# Mutating a minibinder against a bacterial DNA polymerase beta domain protein

The target is a region of a bacterial DNA polymerase beta domain protein.

Target sequence: MSVETRRLIAAITPILQRNRVVSAALFGSVARGEARPDSDLDLLVEFAPDVDLLDAAGLKLELEERLGRPVDLVSRRSLKPRLAPNILADCVPIL

Starting binder sequence: MSEEEEIEEEVAYRILIALAEYFDLNREDISENDIEKMREYLKKVKNKKDAEKLLEKLKRRLRDKLPEEILEELMEILEEYVEENN

Structure prediction before any mutation:
Amino acid sequence: MSVETRRLIAAITPILQRNRVVSAALFGSVARGEARPDSDLDLLVEFAPDVDLLDAAGLKLELEERLGRPVDLVSRRSLKPRLAPNILADCVPIL
Amino acid sequence: MSEEEEIEEEVAYRILIALAEYFDLNREDISENDIEKMREYLKKVKNKKDAEKLLEKLKRRLRDKLPEEILEELMEILEEYVEENN
Repeated sequence: MSVETRRLIAAITPILQRNRVVSAALFGSVARGEARPDSDLDLLVEFAPDVDLLDAAGLKLELEERLGRPVDLVSRRSLKPRLAPNILADCVPIL
Repeated sequence: MSEEEEIEEEVAYRILIALAEYFDLNREDISENDIEKMREYLKKVKNKKDAEKLLEKLKRRLRDKLPEEILEELMEILEEYVEENN
């Protein structure tokens, strides 16, 4: 795992925690080590049960503000079994 | 479920879909809890002034990041709701 990826994880971990994320992983180009600095950040997340859509939108906005790059949140709840193998194959755990 | 509750649920879902689409969130992530919370807000909306207050609350929750086009869409949904419940 690259120094840049470790720094990224360190920067976002406290944001994820205070937004009641129970588990999280990077996937996509950042997780594969193929990303440019401005590549989208792809996160697979599991929220605590009381987190609502507006809370999730707030998390996305906070992450984008901190990182200066687009963030794609994929919820574990809505992850379809057919799609899961490709996403899970790339995952680098954060939480 | 009464006709009024069906209208509340439909309007709640329309609002949540508009927000989910704007933020690039999956509409399948809209839960029954999201709908219930939005319905509770809608029960308090009796007139246009109440609708404006709800919209201001949503703006604050979303760090004032909602563009005018989305705010207008949400206000149209709320105005239709107010008219149907008078």

All structures and outcomes here are computed predictions, and none has been tested experimentally.

## 1. Asp34→Met and Lys37→Asp

With Asp34→Met and Lys37→Asp in helix 2, the binder is predicted to bind far worse than the starting design. Met34 still touches target Asp52 and Leu53 but loses the hydrogen bond to the Leu53 backbone. Asp37 gives up lysine's salt bridge to target Asp52 and brings a like charge near it. Either change could be responsible.

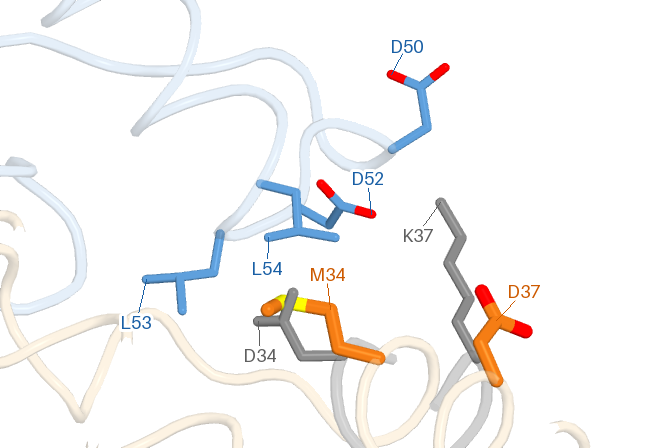
Asp34→Met and Lys37→Asp near target Asp52 and Leu53, with old side chains gray, new ones orange and target residues blue. Each close-up shows one of several predicted models, with close polar atoms joined by dashes; some don't hold up in repeat predictions, and the text doesn't count them.

## 2. Phe23→Leu

Phe23→Leu, in helix 1, is disfavored by the calculation. The ring rests on target Ala57 and Leu61, whereas leucine reaches only Leu61. The smaller side chain probably covers this hydrophobic patch less well.

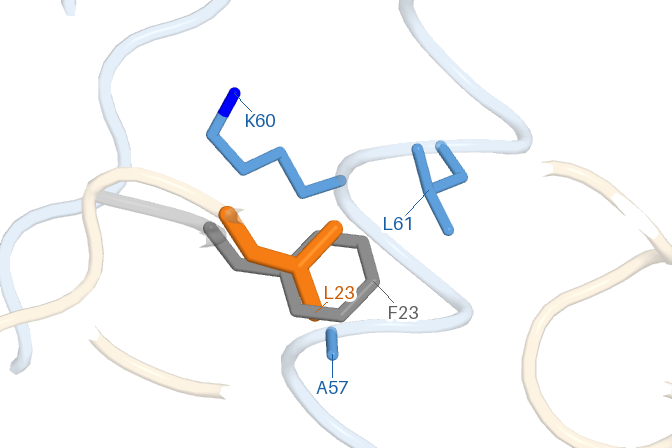
Phe23→Leu beside target Ala57, Lys60 and Leu61.

## 3. Glu8→Gln

Glu8→Gln in helix 1 leaves predicted binding about the same and is not kept. Neither side chain has a lasting contact with the target. A salt bridge from binder Glu28 to target Lys80 disappears at little apparent cost.

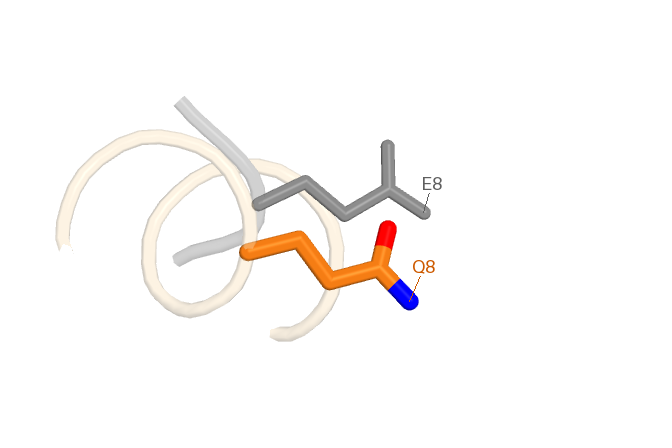
Glu8→Gln, with no target residue close enough to draw.

## 4. Asn26→Leu

The loop mutation Asn26→Leu underperforms badly in silico. Asparagine only grazes target Ser78, while leucine lies against it, and binder Asp29 loses its backbone hydrogen bond to target Arg77. A hydrophobic group may suit this polar spot poorly or distort the binder's loop.

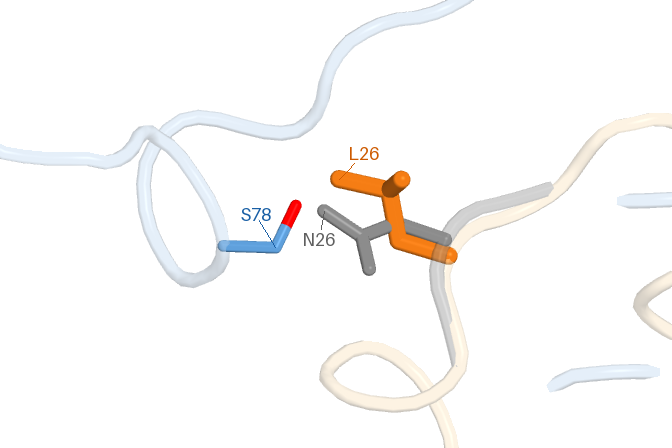
Asn26→Leu next to target Ser78.

## 5. Leu19→Ala and Ala20→Leu

With Leu19→Ala and Ala20→Leu in helix 1, predicted binding is much weaker. Position 19 loses a marginal contact with target Leu54. Leu20 touches target Leu53 as alanine does, but binder Leu16 and Leu25 both lose that residue. The added bulk may displace them, although the two mutations are not tested separately.

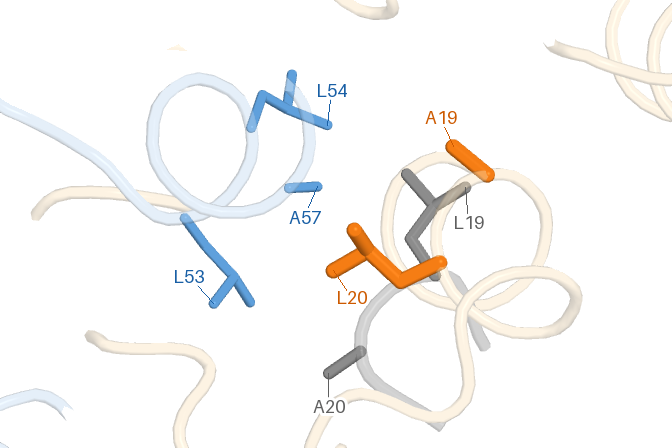
Leu19→Ala and Ala20→Leu with target Leu53, Leu54 and Ala57.

## 6. Phe23→Val and Arg61→Met

Phe23→Val in helix 1, paired with Arg61→Met in helix 3, is strongly disfavored by the calculation. Val23 retains target Ala57 and Leu61 and adds a backbone hydrogen bond to target Lys60. Met61 stays against target Leu54 but cannot form arginine's salt bridges with target Asp52 and Asp55. That loss is a plausible cause, though the smaller residue at 23 may contribute.

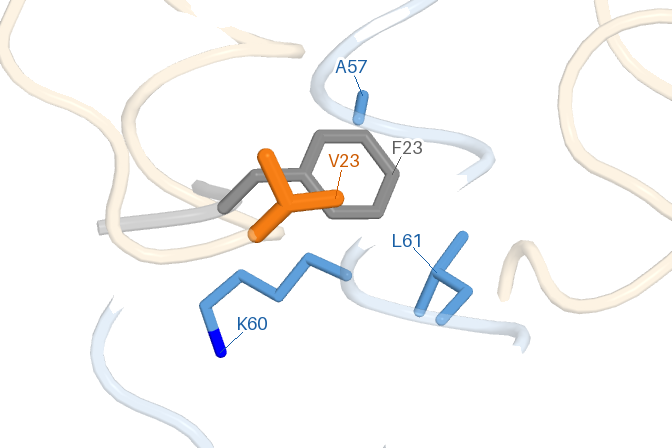
Phe23→Val facing target Ala57, Lys60 and Leu61.

## 7. Leu62→Trp

Leu62→Trp in helix 3 is predicted to bind more weakly, so the starting design remains the running best. Leucine touches target Leu54, and tryptophan adds a hydrogen bond to its backbone while reaching target Ala57 and Leu61. Binder Glu28 loses its salt bridge, but that costs little in trial 3, so the contacts do not explain the result.

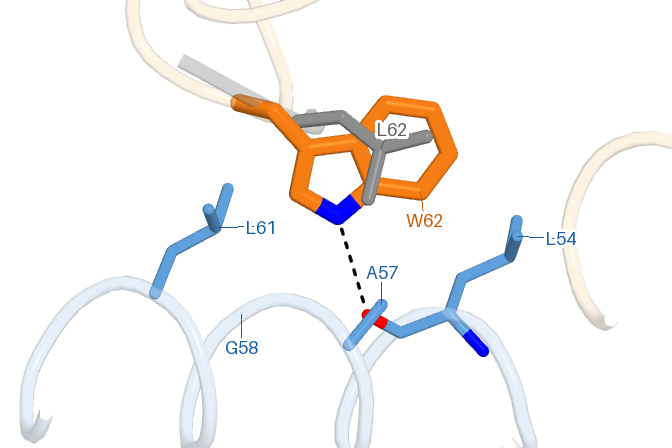
Leu62→Trp among target Leu54, Ala57, Gly58 and Leu61.

## 8. Leu25→Phe and Asp34→Ser

Together, Leu25→Phe in the loop after helix 1 and Asp34→Ser in helix 2 outperform the starting design in silico, giving a new running best. Phe25 keeps leucine's contacts with target Leu53, Ala56 and Ala57 and extends to Lys60, which binder Phe23 now also touches. Ser34 preserves the hydrogen bond to the target's Leu53 backbone while removing a negative charge beside target Asp52.

Broader packing and reduced repulsion may both help, but their shares cannot be separated. The gain comes despite lost salt bridges from binder Glu28 and Lys37.

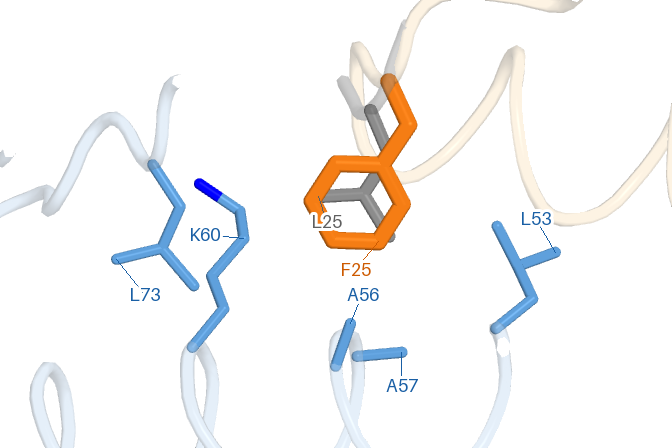
Leu25→Phe with target Leu53, Ala56, Ala57, Lys60 and Leu73.

## 9. Leu16→Lys and Arg63→Phe

A design carrying Leu16→Lys in helix 1 and Arg63→Phe in the loop after helix 3 is predicted to bind far worse than the running best. Beforehand, Leu16 covers target Leu53, while Arg63 lies along target Leu61 and Glu62 and pairs with Glu65. The mutant cannot be placed reliably on the target, so its contacts are unknown. A charge in a hydrophobic patch and a missing salt bridge are both possible causes.

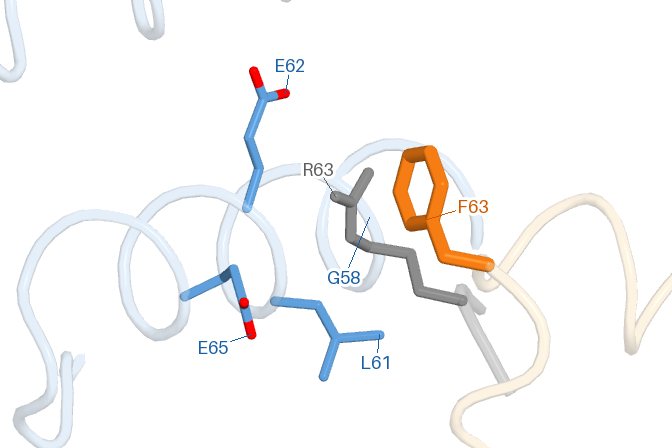
Arg63→Phe near target Gly58, Leu61, Glu62 and Glu65.

## 10. Lys37→Asn

Lys37→Asn in helix 2 is favored by the calculation and joins the running best. Lysine, no longer in a salt bridge, leans on target Asp52 and hydrogen bonds to the target's Asp50 backbone. Asparagine bonds directly to Asp52, and binder Asn33 settles against Asp50. The shorter polar side chain appears to fit this acidic loop better.

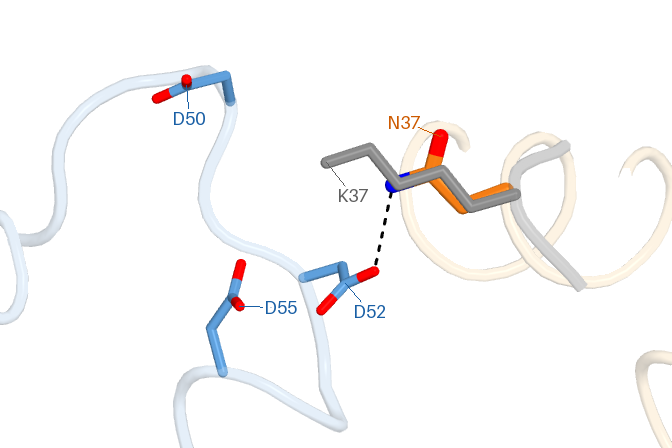
Lys37→Asn beside target Asp50, Asp52 and Asp55.

## 11. Ser34→Gln

Ser34→Gln in helix 2 makes predicted binding much weaker. Glutamine touches target Asp52 and Leu53 but lacks serine's hydrogen bond to the Leu53 backbone. Binder Leu16 also comes off target Leu53, and binder Asn33 off target Asp50, suggesting that the longer side chain wedges the surfaces apart.

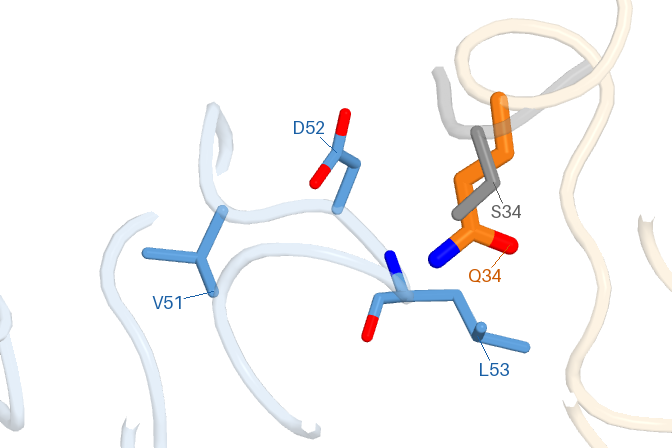
Ser34→Gln against target Val51, Asp52 and Leu53.

## 12. Lys57→Glu

Lys57→Glu in helix 3 is neither favored nor disfavored, and the running best stands. Neither residue engages the target consistently, which probably explains why the charge reversal is tolerated.

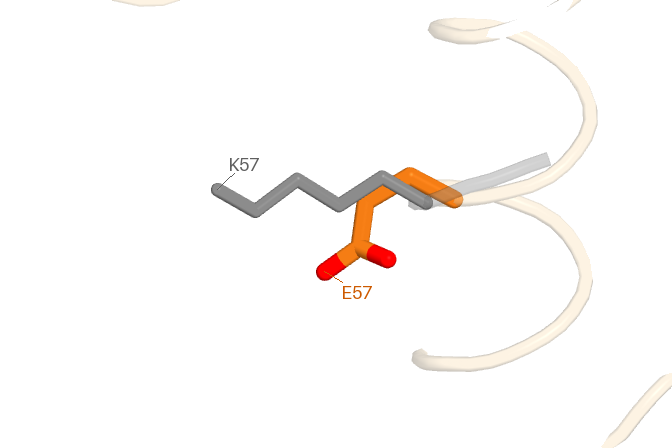
Lys57→Glu, with no target residue in drawing range.

## 13. Ile7→Leu

Ile7→Leu in helix 1 performs about as well as the running best in silico and is not adopted. It exchanges similar hydrophobic side chains, neither in stable contact with the target.

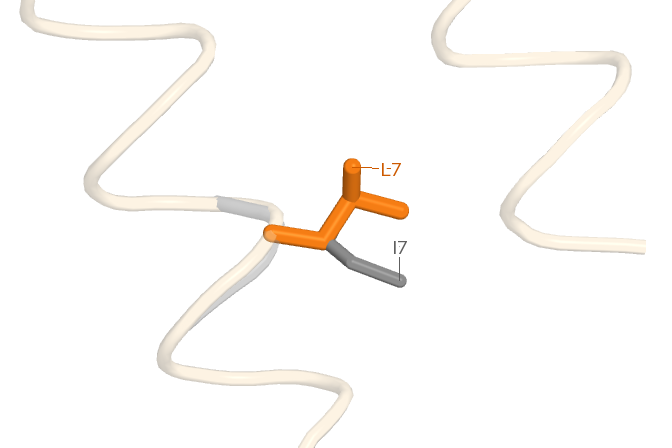
Ile7→Leu, too far from the target for any of its residues to appear.

## 14. Ser34→Arg

With Ser34→Arg in helix 2, the binder is predicted to bind far more weakly. No dependable bound structure emerges, so arginine's contacts cannot be read. It probably cannot replace serine's close hydrogen bond to the target's Leu53 backbone, which the long methionine and glutamine side chains also lose.

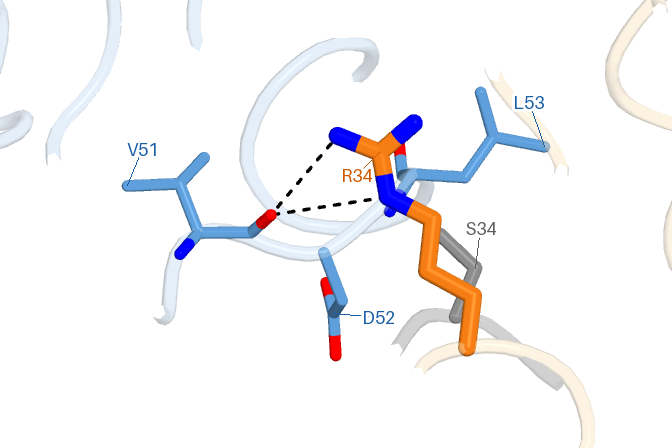
Ser34→Arg near target Val51, Asp52 and Leu53.

## 15. Phe25→Met and Ile30→His

The loop mutations Phe25→Met and Ile30→His together underperform the running best in silico. Met25 touches the same target residues as the ring does. His30 leaves target Leu53 for Phe47, Val51 and Asp52, hydrogen bonding to the Val51 backbone, and binder Phe23 loses target Lys60. The new contacts may not repay poorer hydrophobic coverage, but neither mutation can be singled out.

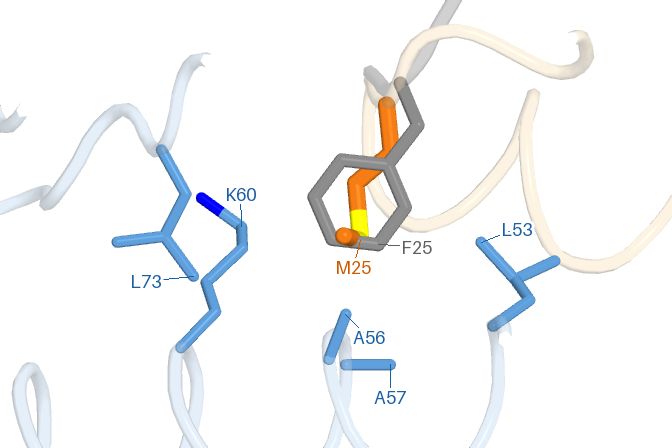
Phe25→Met with target Leu53, Ala56, Ala57, Lys60 and Leu73.

## 16. Phe25→Ile

Phe25→Ile, in the same loop, is heavily disfavored by the calculation. Isoleucine retains target Leu53 but loses Ala56, Ala57 and Lys60. A shorter side chain that branches near the backbone seems unable to span this face of the target helix.

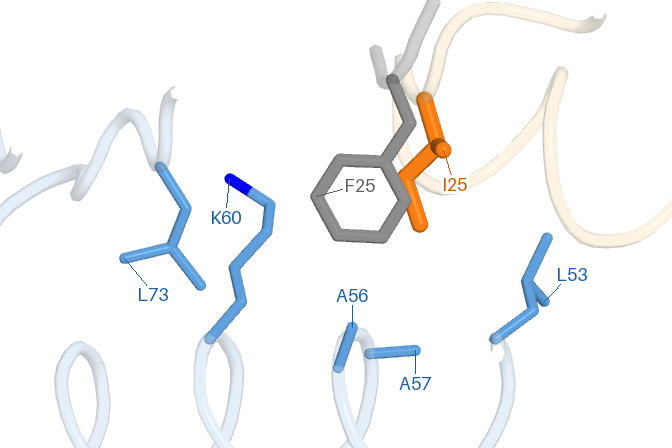
Phe25→Ile facing target Leu53, Ala56, Ala57, Lys60 and Leu73.

## 17. Asn33→Arg

After Asn33→Arg in helix 2, predicted binding is essentially unchanged, and the running best keeps asparagine. Arginine still touches target Asp50 but drops the hydrogen bond to its backbone. That bond may matter little, or attraction to the acidic loop may offset its loss.

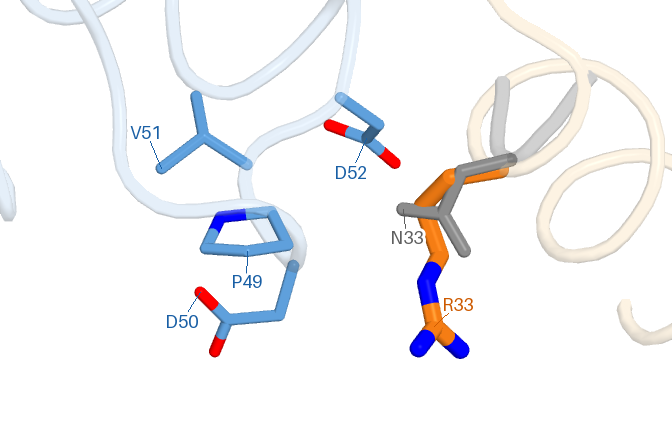
Asn33→Arg alongside target Pro49, Asp50, Val51 and Asp52.

## 18. Phe23→Leu and Ser31→Thr

Phe23→Leu in helix 1, combined with Ser31→Thr in the following loop, is predicted to bind about as well as the running best and is not kept. Leu23 holds target Leu61 but loses Ala57 and Lys60. Serine only brushes target Val51 and Arg77, whereas threonine rests against Arg77. Since Phe23→Leu alone is disfavored in trial 2, either Thr31 or the mutations adopted since may compensate.

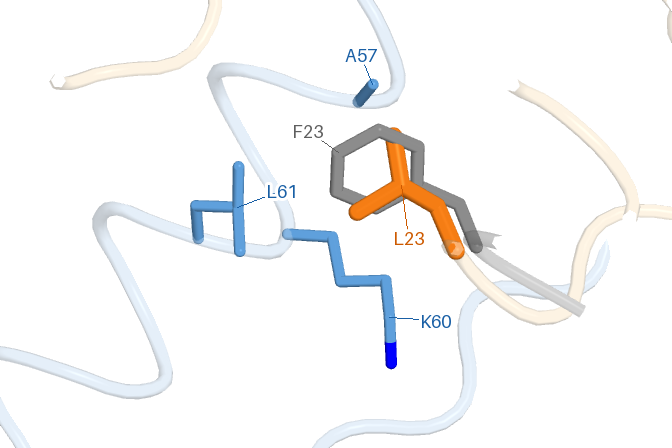
Phe23→Leu near target Ala57, Lys60 and Leu61.

## The best design

The best design overall comes from trial 10. It carries Leu25→Phe, Asp34→Ser and Lys37→Asn and is predicted to bind more tightly than the starting design.

Final binder sequence: MSEEEEIEEEVAYRILIALAEYFDFNREDISENSIENMREYLKKVKNKKDAEKLLEKLKRRLRDKLPEEILEELMEILEEYVEENN

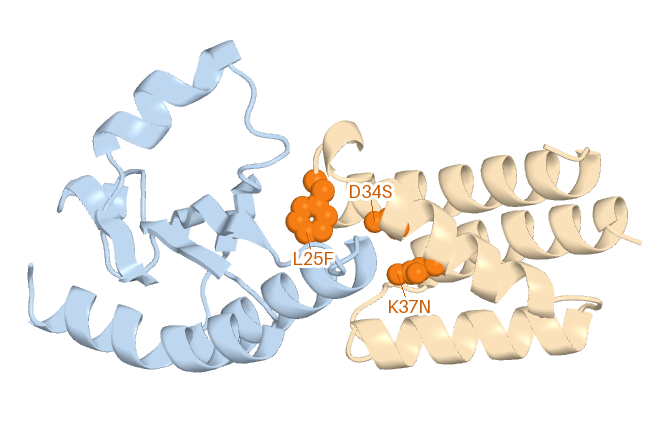
The final complex, with the target pale blue, the binder pale orange and the mutated side chains as orange spheres.

## What this target wants from a binder

The predictions favor hydrophobic cover over the target helix from Leu53 to Leu61, supplied by binder Leu16, Phe23, Phe25, Ile30, Leu58 and Leu62. Position 25 appears to need reach, with phenylalanine far ahead of isoleucine. Phenylalanine is also the safer choice at 23, while position 62 prefers leucine to tryptophan despite making fewer contacts.

Around the target's acidic residues, the favored design uses a small, uncharged Ser34 to hydrogen bond to the target's Leu53 backbone, and Asn37 to bond to target Asp52. It also retains salt bridges from binder Arg61 to target Asp52 and Asp55, and from binder Arg63 to target Glu65, although neither arginine is tested alone.

The calculations argue most clearly against long side chains at binder position 34, isoleucine at 25 and leucine at 26. Paired mutations also suggest caution with a charge at 16, extra bulk at 20, histidine at 30 and an acid at 37.